# Fitting a helical minibinder to a protein adenylyltransferase

The site on this protein adenylyltransferase poses a problem of mixed chemistry. A helix displays leucine, isoleucine, tyrosine and methionine side chains, while polar groups and carboxylates lie around them. A binder has to cover the nonpolar surface and also accommodate neighbours that are costly to strip of water.

Target sequence: MIFTIEEITKRTIPIAIKHGVNRLCLFGSYARNEASDDSDLDFIMDDGDVTSLIKYMSFVQDLEDEFKCHVDLVSSCSHNKEFLNKIKKDVVIIYER

Starting sequence of the 73-residue minibinder: MRELLAAIFAGNEEAFREILREFKRYKKEGISLSELFDELDSYAKDQGISLQETARVGRYFMRKYGITASDLQ

The predicted pose of the binder on its target:
């Protein structure tokens, strides 16, 4: 199943609020409108309250349970500047607190 | 415990199985799955392993052994 960006945004916001992330953006094929039936959902976050292993895994699991597909969750603090610069042209802001 | 944690990050799946066997044997004695994952987190931070990489390892074993996020609450 292929989700729309509007659908992703609407369903993700309550999960982002629950986990206390500072900022959550969509990137990758969904953000570029190039997704297929087997595409991952790719999110990048500014961590906020998502600072421990259990919190991080819980956030990813809630996202995967919601959408029933594989979710990549990337921390902006954990990735090099080249990667962050590459994706920033395509990101769609989902949530920011 | 640190020796088993180090083995897990070195790719030794038997180390994780050994911890789970001990957990099943001693669950009345208070070693919880959340404590195991907190130990994994603490070890990874001490070694400079990123949260994302640690989560990849942790989620691999959660899927393999049917551990859910609610089990860690």
């Amino acid at each position: 199943m292929i989700f729309t960006i509007e659908e992703i945004t609407k369903r993700t916001i309550p999960i982002a609020i629950k986990h206390g992330v500072n900022r959550l953006c969509l990137f990758g094929s969904y953000a570029r409108n190039e997704a297929s039936d087997d595409s991952d959902l790719d999110f990048i976050m500014d961590d906020g309250d998502v600072t421990s292993l259990i919190k991080y895994m819980s956030f990813v699991q809630d996202l995967e349970d919601e959408f029933k597909c594989h979710v990549d969750l990337v921390s902006s603090c954990s990735h090099n500047k080249e990667f962050l610069n590459k994706i920033k042209k395509d990101v769609v802001i989902i949530y920011e607190r | 415990m640190r020796e088993l944690l180090a083995a897990i990050f070195a790719g030794n799946e038997e180390a994780f199985r050994e911890i789970l066997r001990e957990f099943k044997r001693y669950k009345k004695e208070g070693i919880s799955l959340s404590e195991l994952f907190d130990e994994l987190d603490s070890y990874a931070k001490d070694q400079g392993i990123s949260l994302q990489e640690t989560a990849r390892v942790g989620r691999y074993f959660m899927r393999k052994y049917g551990i859910t996020a609610s089990d860690l609450q």

All structures and affinity changes described here are computed, and none has been confirmed by experiment.

In the starting model, the binder uses its third and fourth helices. Its F37, L40, L51, T54, A55 and M62 cover a patch formed by target L53, I54, Y56 and M57, and its loop residue L72 rests against target I54. Binder D41 and K45 hydrogen-bond to the target backbone, Q52 to target H79, and R59 forms a salt bridge with target E64.

Every mutation is in the binder. Each mutant is compared with the parent sequence, the best design up to that point.

## M1P/Q52R

M1P/Q52R is expected to leave affinity about the same. Binder position 1 has no lasting contact with the target as either residue. On helix 4, arginine keeps the packing of Q52 against target V74 and exchanges a hydrogen bond to target H79 for a salt bridge with target D72. The two polar interactions may be of similar worth here, and the parent sequence is retained.

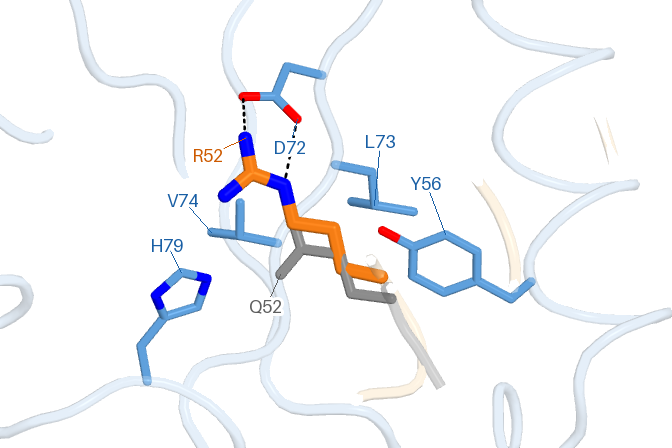
Q52R near target Y56, D72, V74 and H79, with the old side chain gray, the new one orange and target residues blue. The close-ups each come from a single predicted structure, whose polar contacts are dashed; a bond that most other predictions lack is treated as absent in the text.

## F37E/K45M/R59Y

This mutant, F37E/K45M/R59Y, is expected to reduce affinity greatly. In the parent sequence, F37 covers target L53, I54 and M57, K45 bonds to the backbone of target T51, and R59 pairs with target E64. The mutant has no reliable modelled pose. Placing a carboxylate on nonpolar surface and removing two positive partners could all contribute.

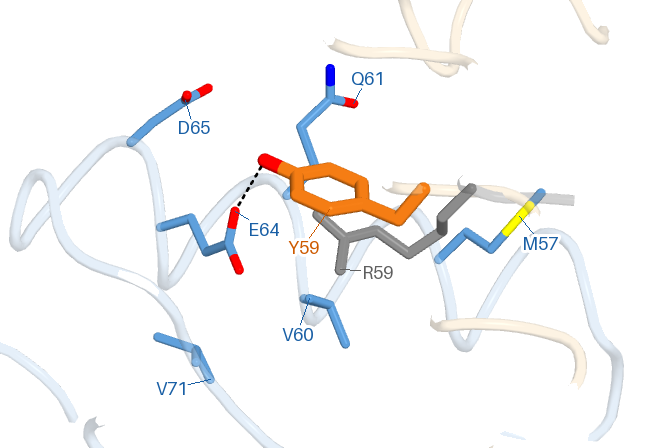
R59Y with target M57, V60, Q61 and E64.

## L51T/T54I

Together, L51T/T54I is expected to reduce affinity. Binder L51 normally lies across target T51, S52, L53 and Y56, and binder T54 also meets target L53. A shorter, more polar threonine may cover less than leucine does, but the mutant's placement is too uncertain to show this or to separate the mutations.

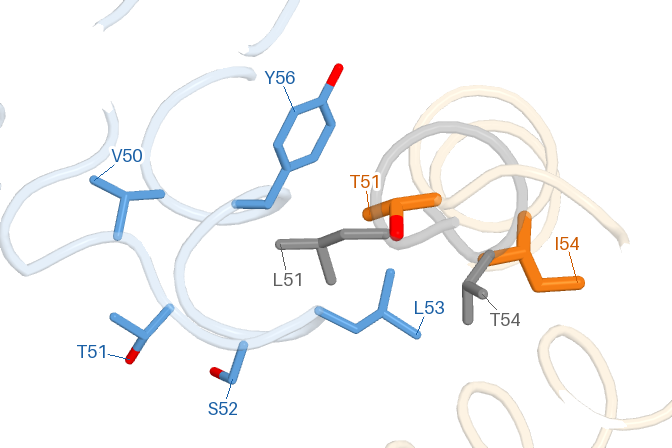
Binder mutations L51T/T54I beside target T51, S52, L53 and Y56.

## A69M

A69M is expected to enhance affinity greatly. The alanine sits in a binder loop with no steady hold on the target, whereas methionine reaches target M57, S58 and Q61. Its long, flexible side chain probably extends the buried surface along the target helix. A69M enters the parent sequence.

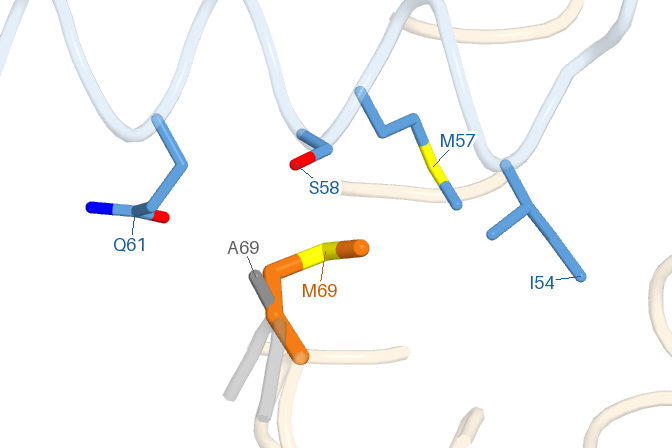
A69M with target I54, M57, S58 and Q61.

## L40H/M62I

A large reduction in affinity is expected from L40H/M62I. Binder position 40 still meets target L53, and position 62 still meets target M57. Elsewhere, however, binder D41 and K45 lose their hydrogen bonds to the target backbone, and D41 leaves target S52. The polar ring or the branched isoleucine may shift the helices enough to break these bonds.

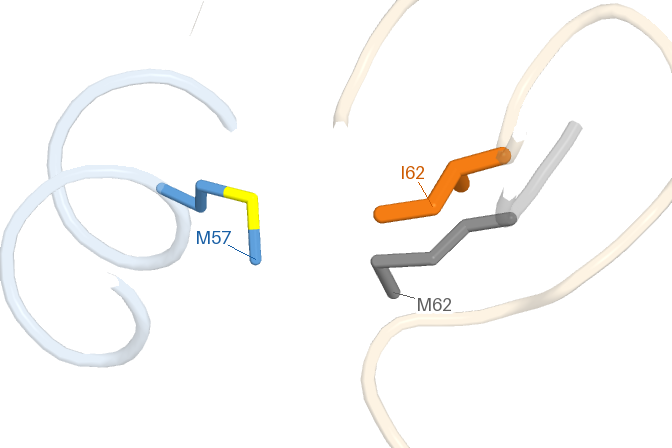
M62I beside target M57.

## F37Y/R59L/L72M

F37Y/R59L/L72M is expected to reduce affinity sharply. Tyrosine preserves the contacts of binder F37. Leucine at 59 lies against target M57 and V60 but gives up arginine's hydrogen bond to target Q61 and salt bridge with target E64. Methionine at 72 leaves target I54 and only grazes M57, while binder K45 loses its backbone partner. The lost polar interactions are a plausible cause, although no mutation is isolated.

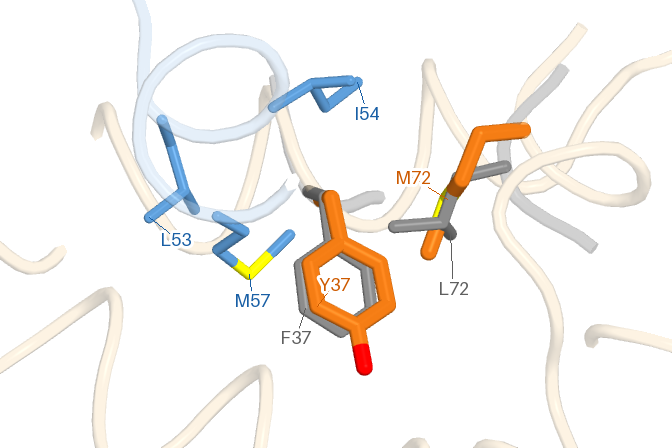
F37Y and L72M with target L53, I54 and M57.

## G58M

On its own, G58M is expected to reduce affinity. The glycine on binder helix 4 just brushes target M57. Methionine makes only glancing contact with target L53 and M57, and binder L40 ceases to pack against L53. In this background, the added bulk may disturb more packing than it supplies.

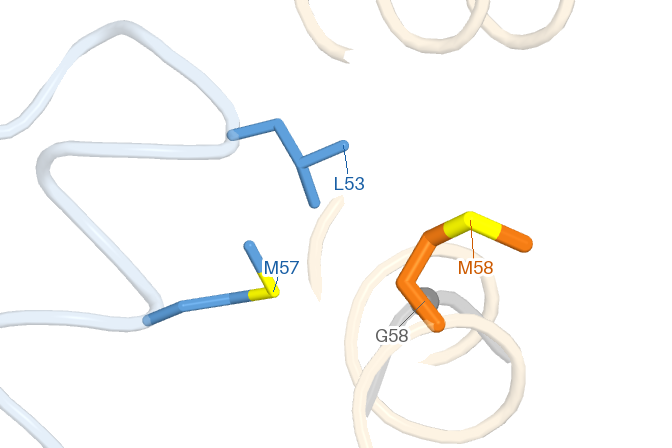
G58M beside target L53 and M57.

## D41M/G58L/R59K

The combination D41M/G58L/R59K is expected to reduce affinity severely. No dependable bound arrangement emerges, so only the old contacts offer clues. Methionine removes the carboxylate that bonds to the backbone of target L53, leucine adds bulk near target M57, and lysine may not span target Q61 and E64 as arginine does.

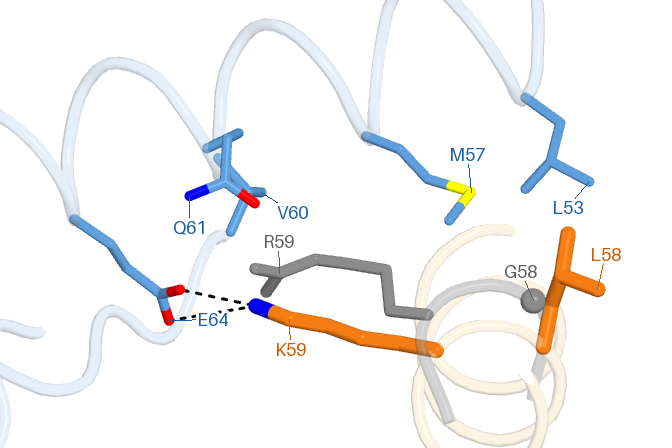
R59K and G58L with target L53, M57, Q61 and E64.

## F9L/D38N/Q52R

F9L/D38N/Q52R is expected to enhance affinity. Binder position 9, on helix 1, makes no steady target contact, and position 38 only skims target I54 before and after. R52 again replaces the bond to target H79 with a salt bridge to target D72. Since that exchange gives no gain alongside M1P, the contacts alone do not explain the result. All three mutations join the parent sequence.

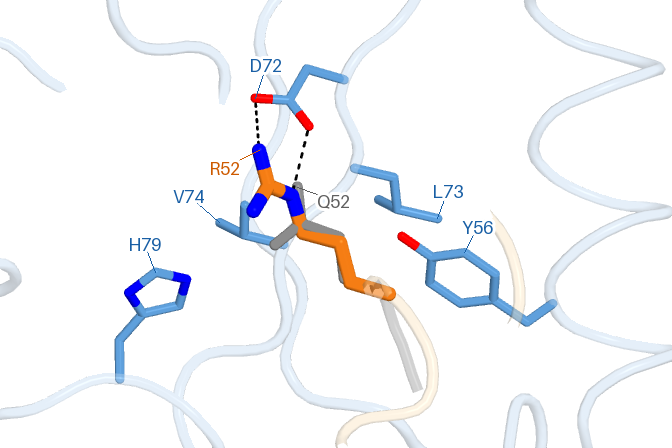
Q52R with target Y56, D72, V74 and H79.

## D41V/R52F

Affinity is expected to fall steeply with D41V/R52F. Valine cannot reproduce the side-chain hydrogen bond from binder D41 to the backbone of target L53, and phenylalanine cannot form a salt bridge with target D72. The mutant cannot be placed reliably, perhaps because it loses polar attachments at separate parts of the site.

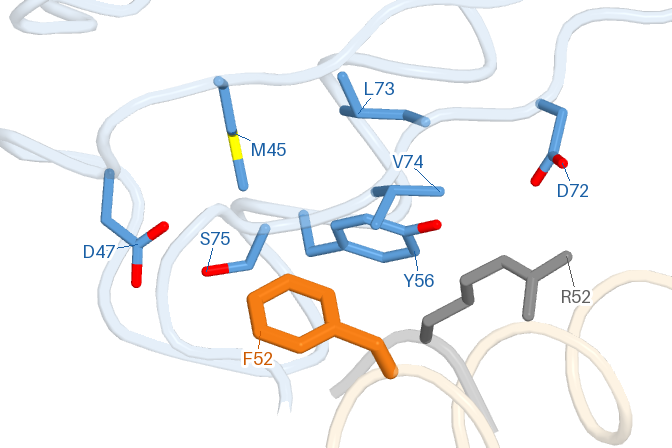
R52F near target Y56, D72, V74 and S75.

## N38V/R52N/M69S

N38V/R52N/M69S is expected to reduce affinity by a wide margin. Binder position 38 remains at the fringe of target I54. Asparagine at 52 bonds to target Y56 but lets go of D72 and V74, and serine at 69 keeps target S58 while losing M57 and Q61. Shortening these side chains probably costs more than is recovered elsewhere, including a new salt bridge between binder R63 and target E64.

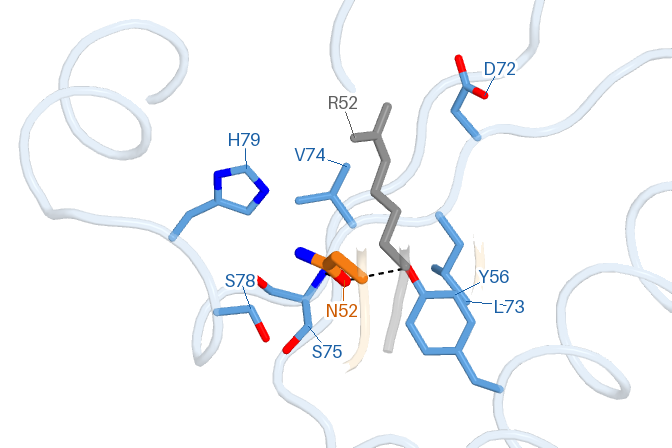
R52N with target Y56, D72, V74 and H79.

## K45L

The single mutation K45L is expected to reduce affinity. Lysine on binder helix 3 donates a hydrogen bond to the backbone of target T51, whereas leucine finds no lasting contact. Binder L51 also loses its packing against target T51, suggesting that the lysine helps hold this target loop against the binder.

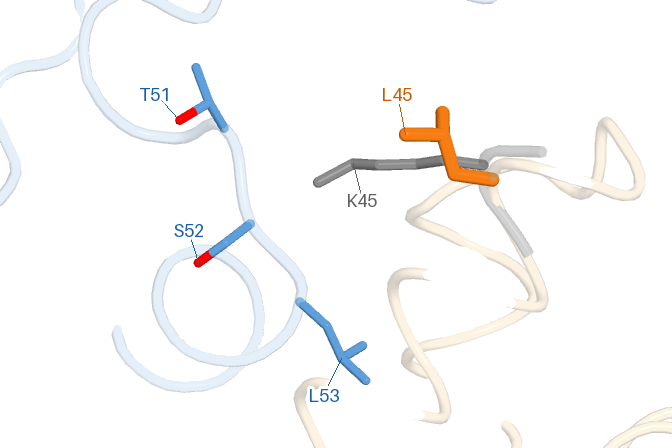
K45L beside target T51, S52 and L53.

## D41E

D41E is expected to reduce affinity. Glutamate keeps aspartate's contacts with target S52 and L53, including the backbone hydrogen bond, but binder K45 and L51 both lose hold of target T51. The extra methylene may alter the spacing between binder and loop, so that a conservative mutation preserves its own bond at its neighbours' expense.

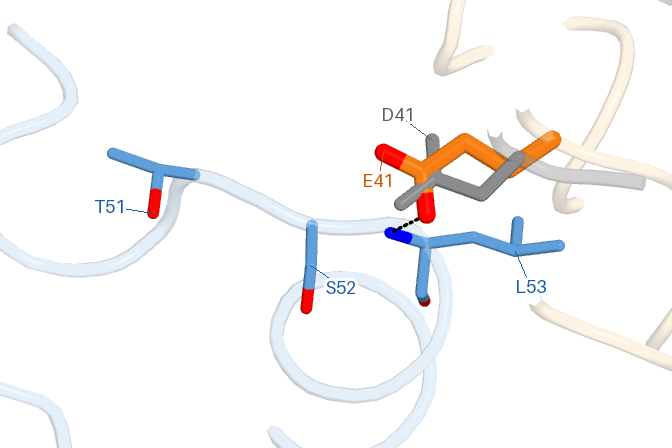
D41E with target T51, S52 and L53.

## R52D

Reversing a charge with R52D is expected to reduce affinity. Aspartate hydrogen-bonds to target Y56, H79 and the backbone of S75, and packs against Y56 and V74. It also forfeits the salt bridge with target D72 and brings a like charge into its neighbourhood. The new bonds apparently do not repay that change.

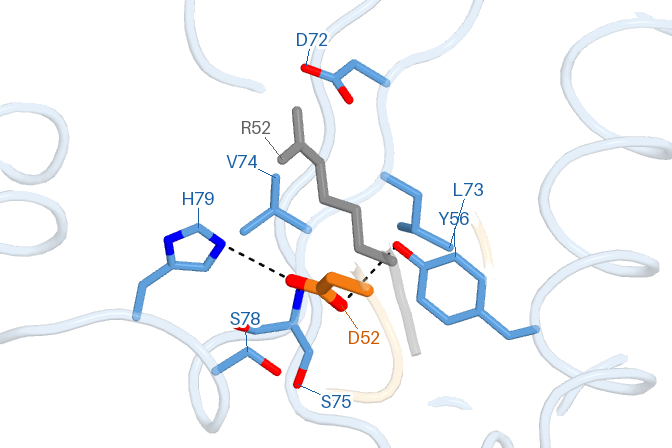
R52D among target Y56, D72, V74, S75 and H79.

## L5F/G58M

L5F/G58M is expected to enhance affinity. Position 5, on binder helix 1, has no persistent target contact as either residue. M58 again only grazes target L53 and M57, and binder F37 loses contact with L53, so the contacts do not account for the gain.

G58M alone is unfavourable in the earlier parent sequence. F5 or the mutations adopted since may help the binder accommodate methionine, or F5 may act independently. Both mutations are carried forward.

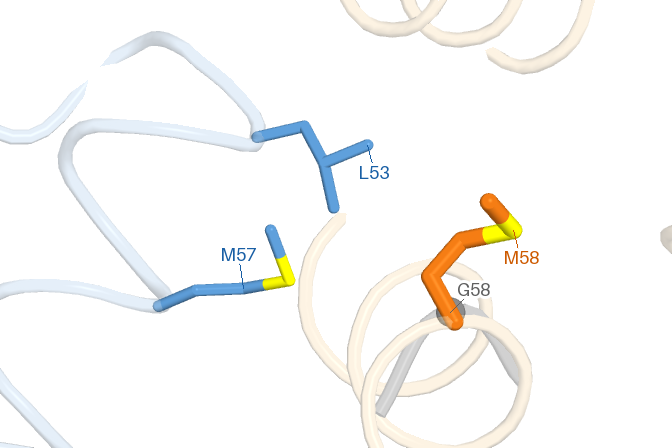
G58M with target L53 and M57.

## L40V

Little change in affinity is expected from L40V. In this parent sequence, binder L40 only brushes target L53. The shorter valine loses that contact, while binder F37 regains its packing against L53, possibly in compensation. The parent sequence keeps leucine.

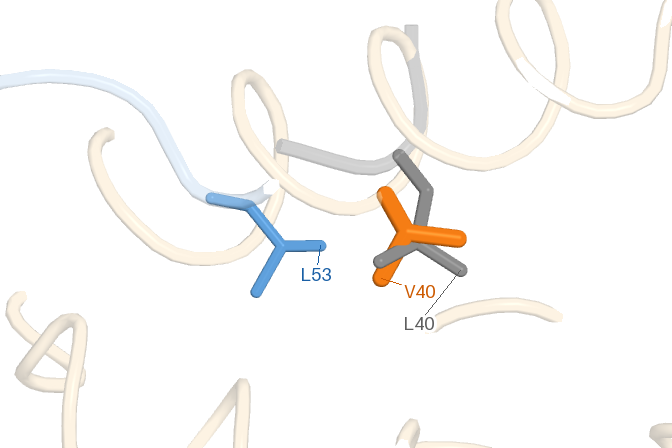
L40V beside target L53.

## R52H/M69L/L72F

R52H/M69L/L72F is expected to reduce affinity greatly. Histidine still lies against target Y56 and V74 but offers target D72 a hydrogen bond in place of a salt bridge. Leucine at 69 retains target M57 and S58 without reaching Q61, which also loses its bond from binder R59. Phenylalanine at 72 gives up light contact with target I54 and M57. Weaker charge pairing and shorter reach may both matter.

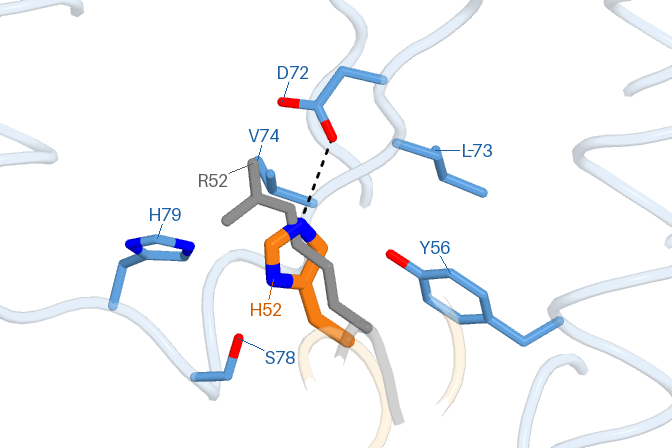
R52H with target Y56, D72, V74 and H79.

## F37Y/M58L/L72M

With F37Y/M58L/L72M, affinity is expected to be much reduced. Tyrosine at 37 keeps target I54 but loses M57, and methionine at 72 barely reaches I54. Leucine at 58 packs more fully against target L53 and M57, and binder L40 and A55 gain contacts, so the amount of packing is a poor guide here. Burying tyrosine's hydroxyl could be costly, but both F37Y mutants also contain L72M and a third mutation.

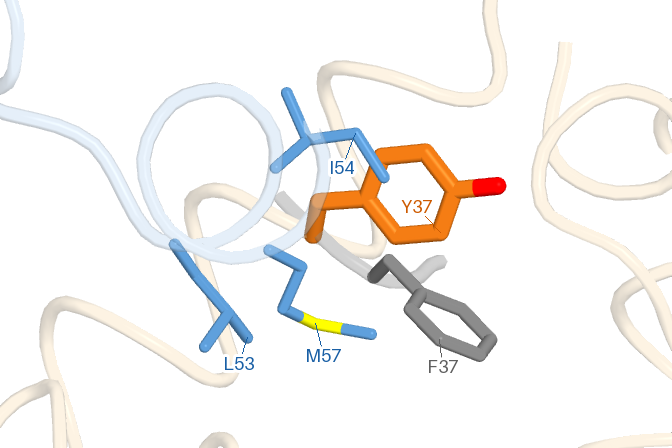
F37Y beside target L53, I54 and M57.

## The resulting design: L5F/F9L/D38N/Q52R/G58M/A69M

The best design carries these six mutations, which together are expected to enhance affinity greatly over the starting sequence. Its interface is modelled with confidence.

Final sequence: MRELFAAILAGNEEAFREILREFKRYKKEGISLSELFNELDSYAKDQGISLRETARVMRYFMRKYGITMSDLQ

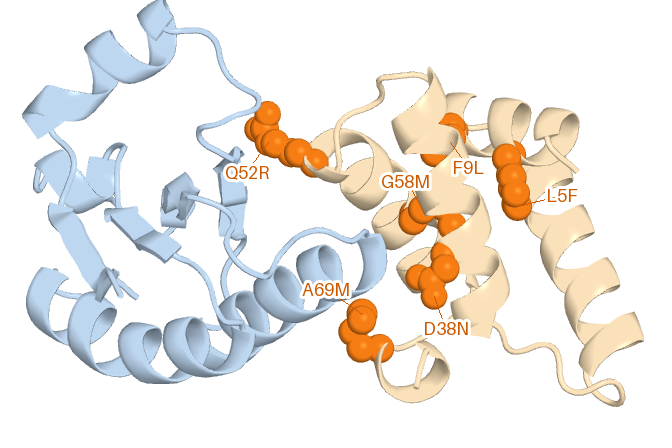
The final complex, with the target pale blue, the binder pale orange and the side chains that differ from the start as orange spheres.

## What this target wants from a binder

The predictions favor a nonpolar centre, with binder F37, L51, T54, A55 and M62 covering target L53, I54, Y56 and M57. The clearest addition is a long, flexible methionine at binder position 69, reaching target M57, S58 and Q61.

Around that centre, they favor polar side chains of particular length and charge. Binder D41 and K45 hold the target backbone at L53 and T51, and even glutamate is a poorer fit at 41. Arginines at binder positions 52 and 59 combine packing with salt bridges to target D72 and E64, respectively.

Binder position 40 tolerates valine, while methionine at 58 appears to depend on the surrounding sequence. The predictions argue against leucine at 45 and a negative charge at 52. On the less direct evidence of combined mutations, they also disfavor more polar groups in the centre, shorter side chains at 69, and replacement of R59 or L72.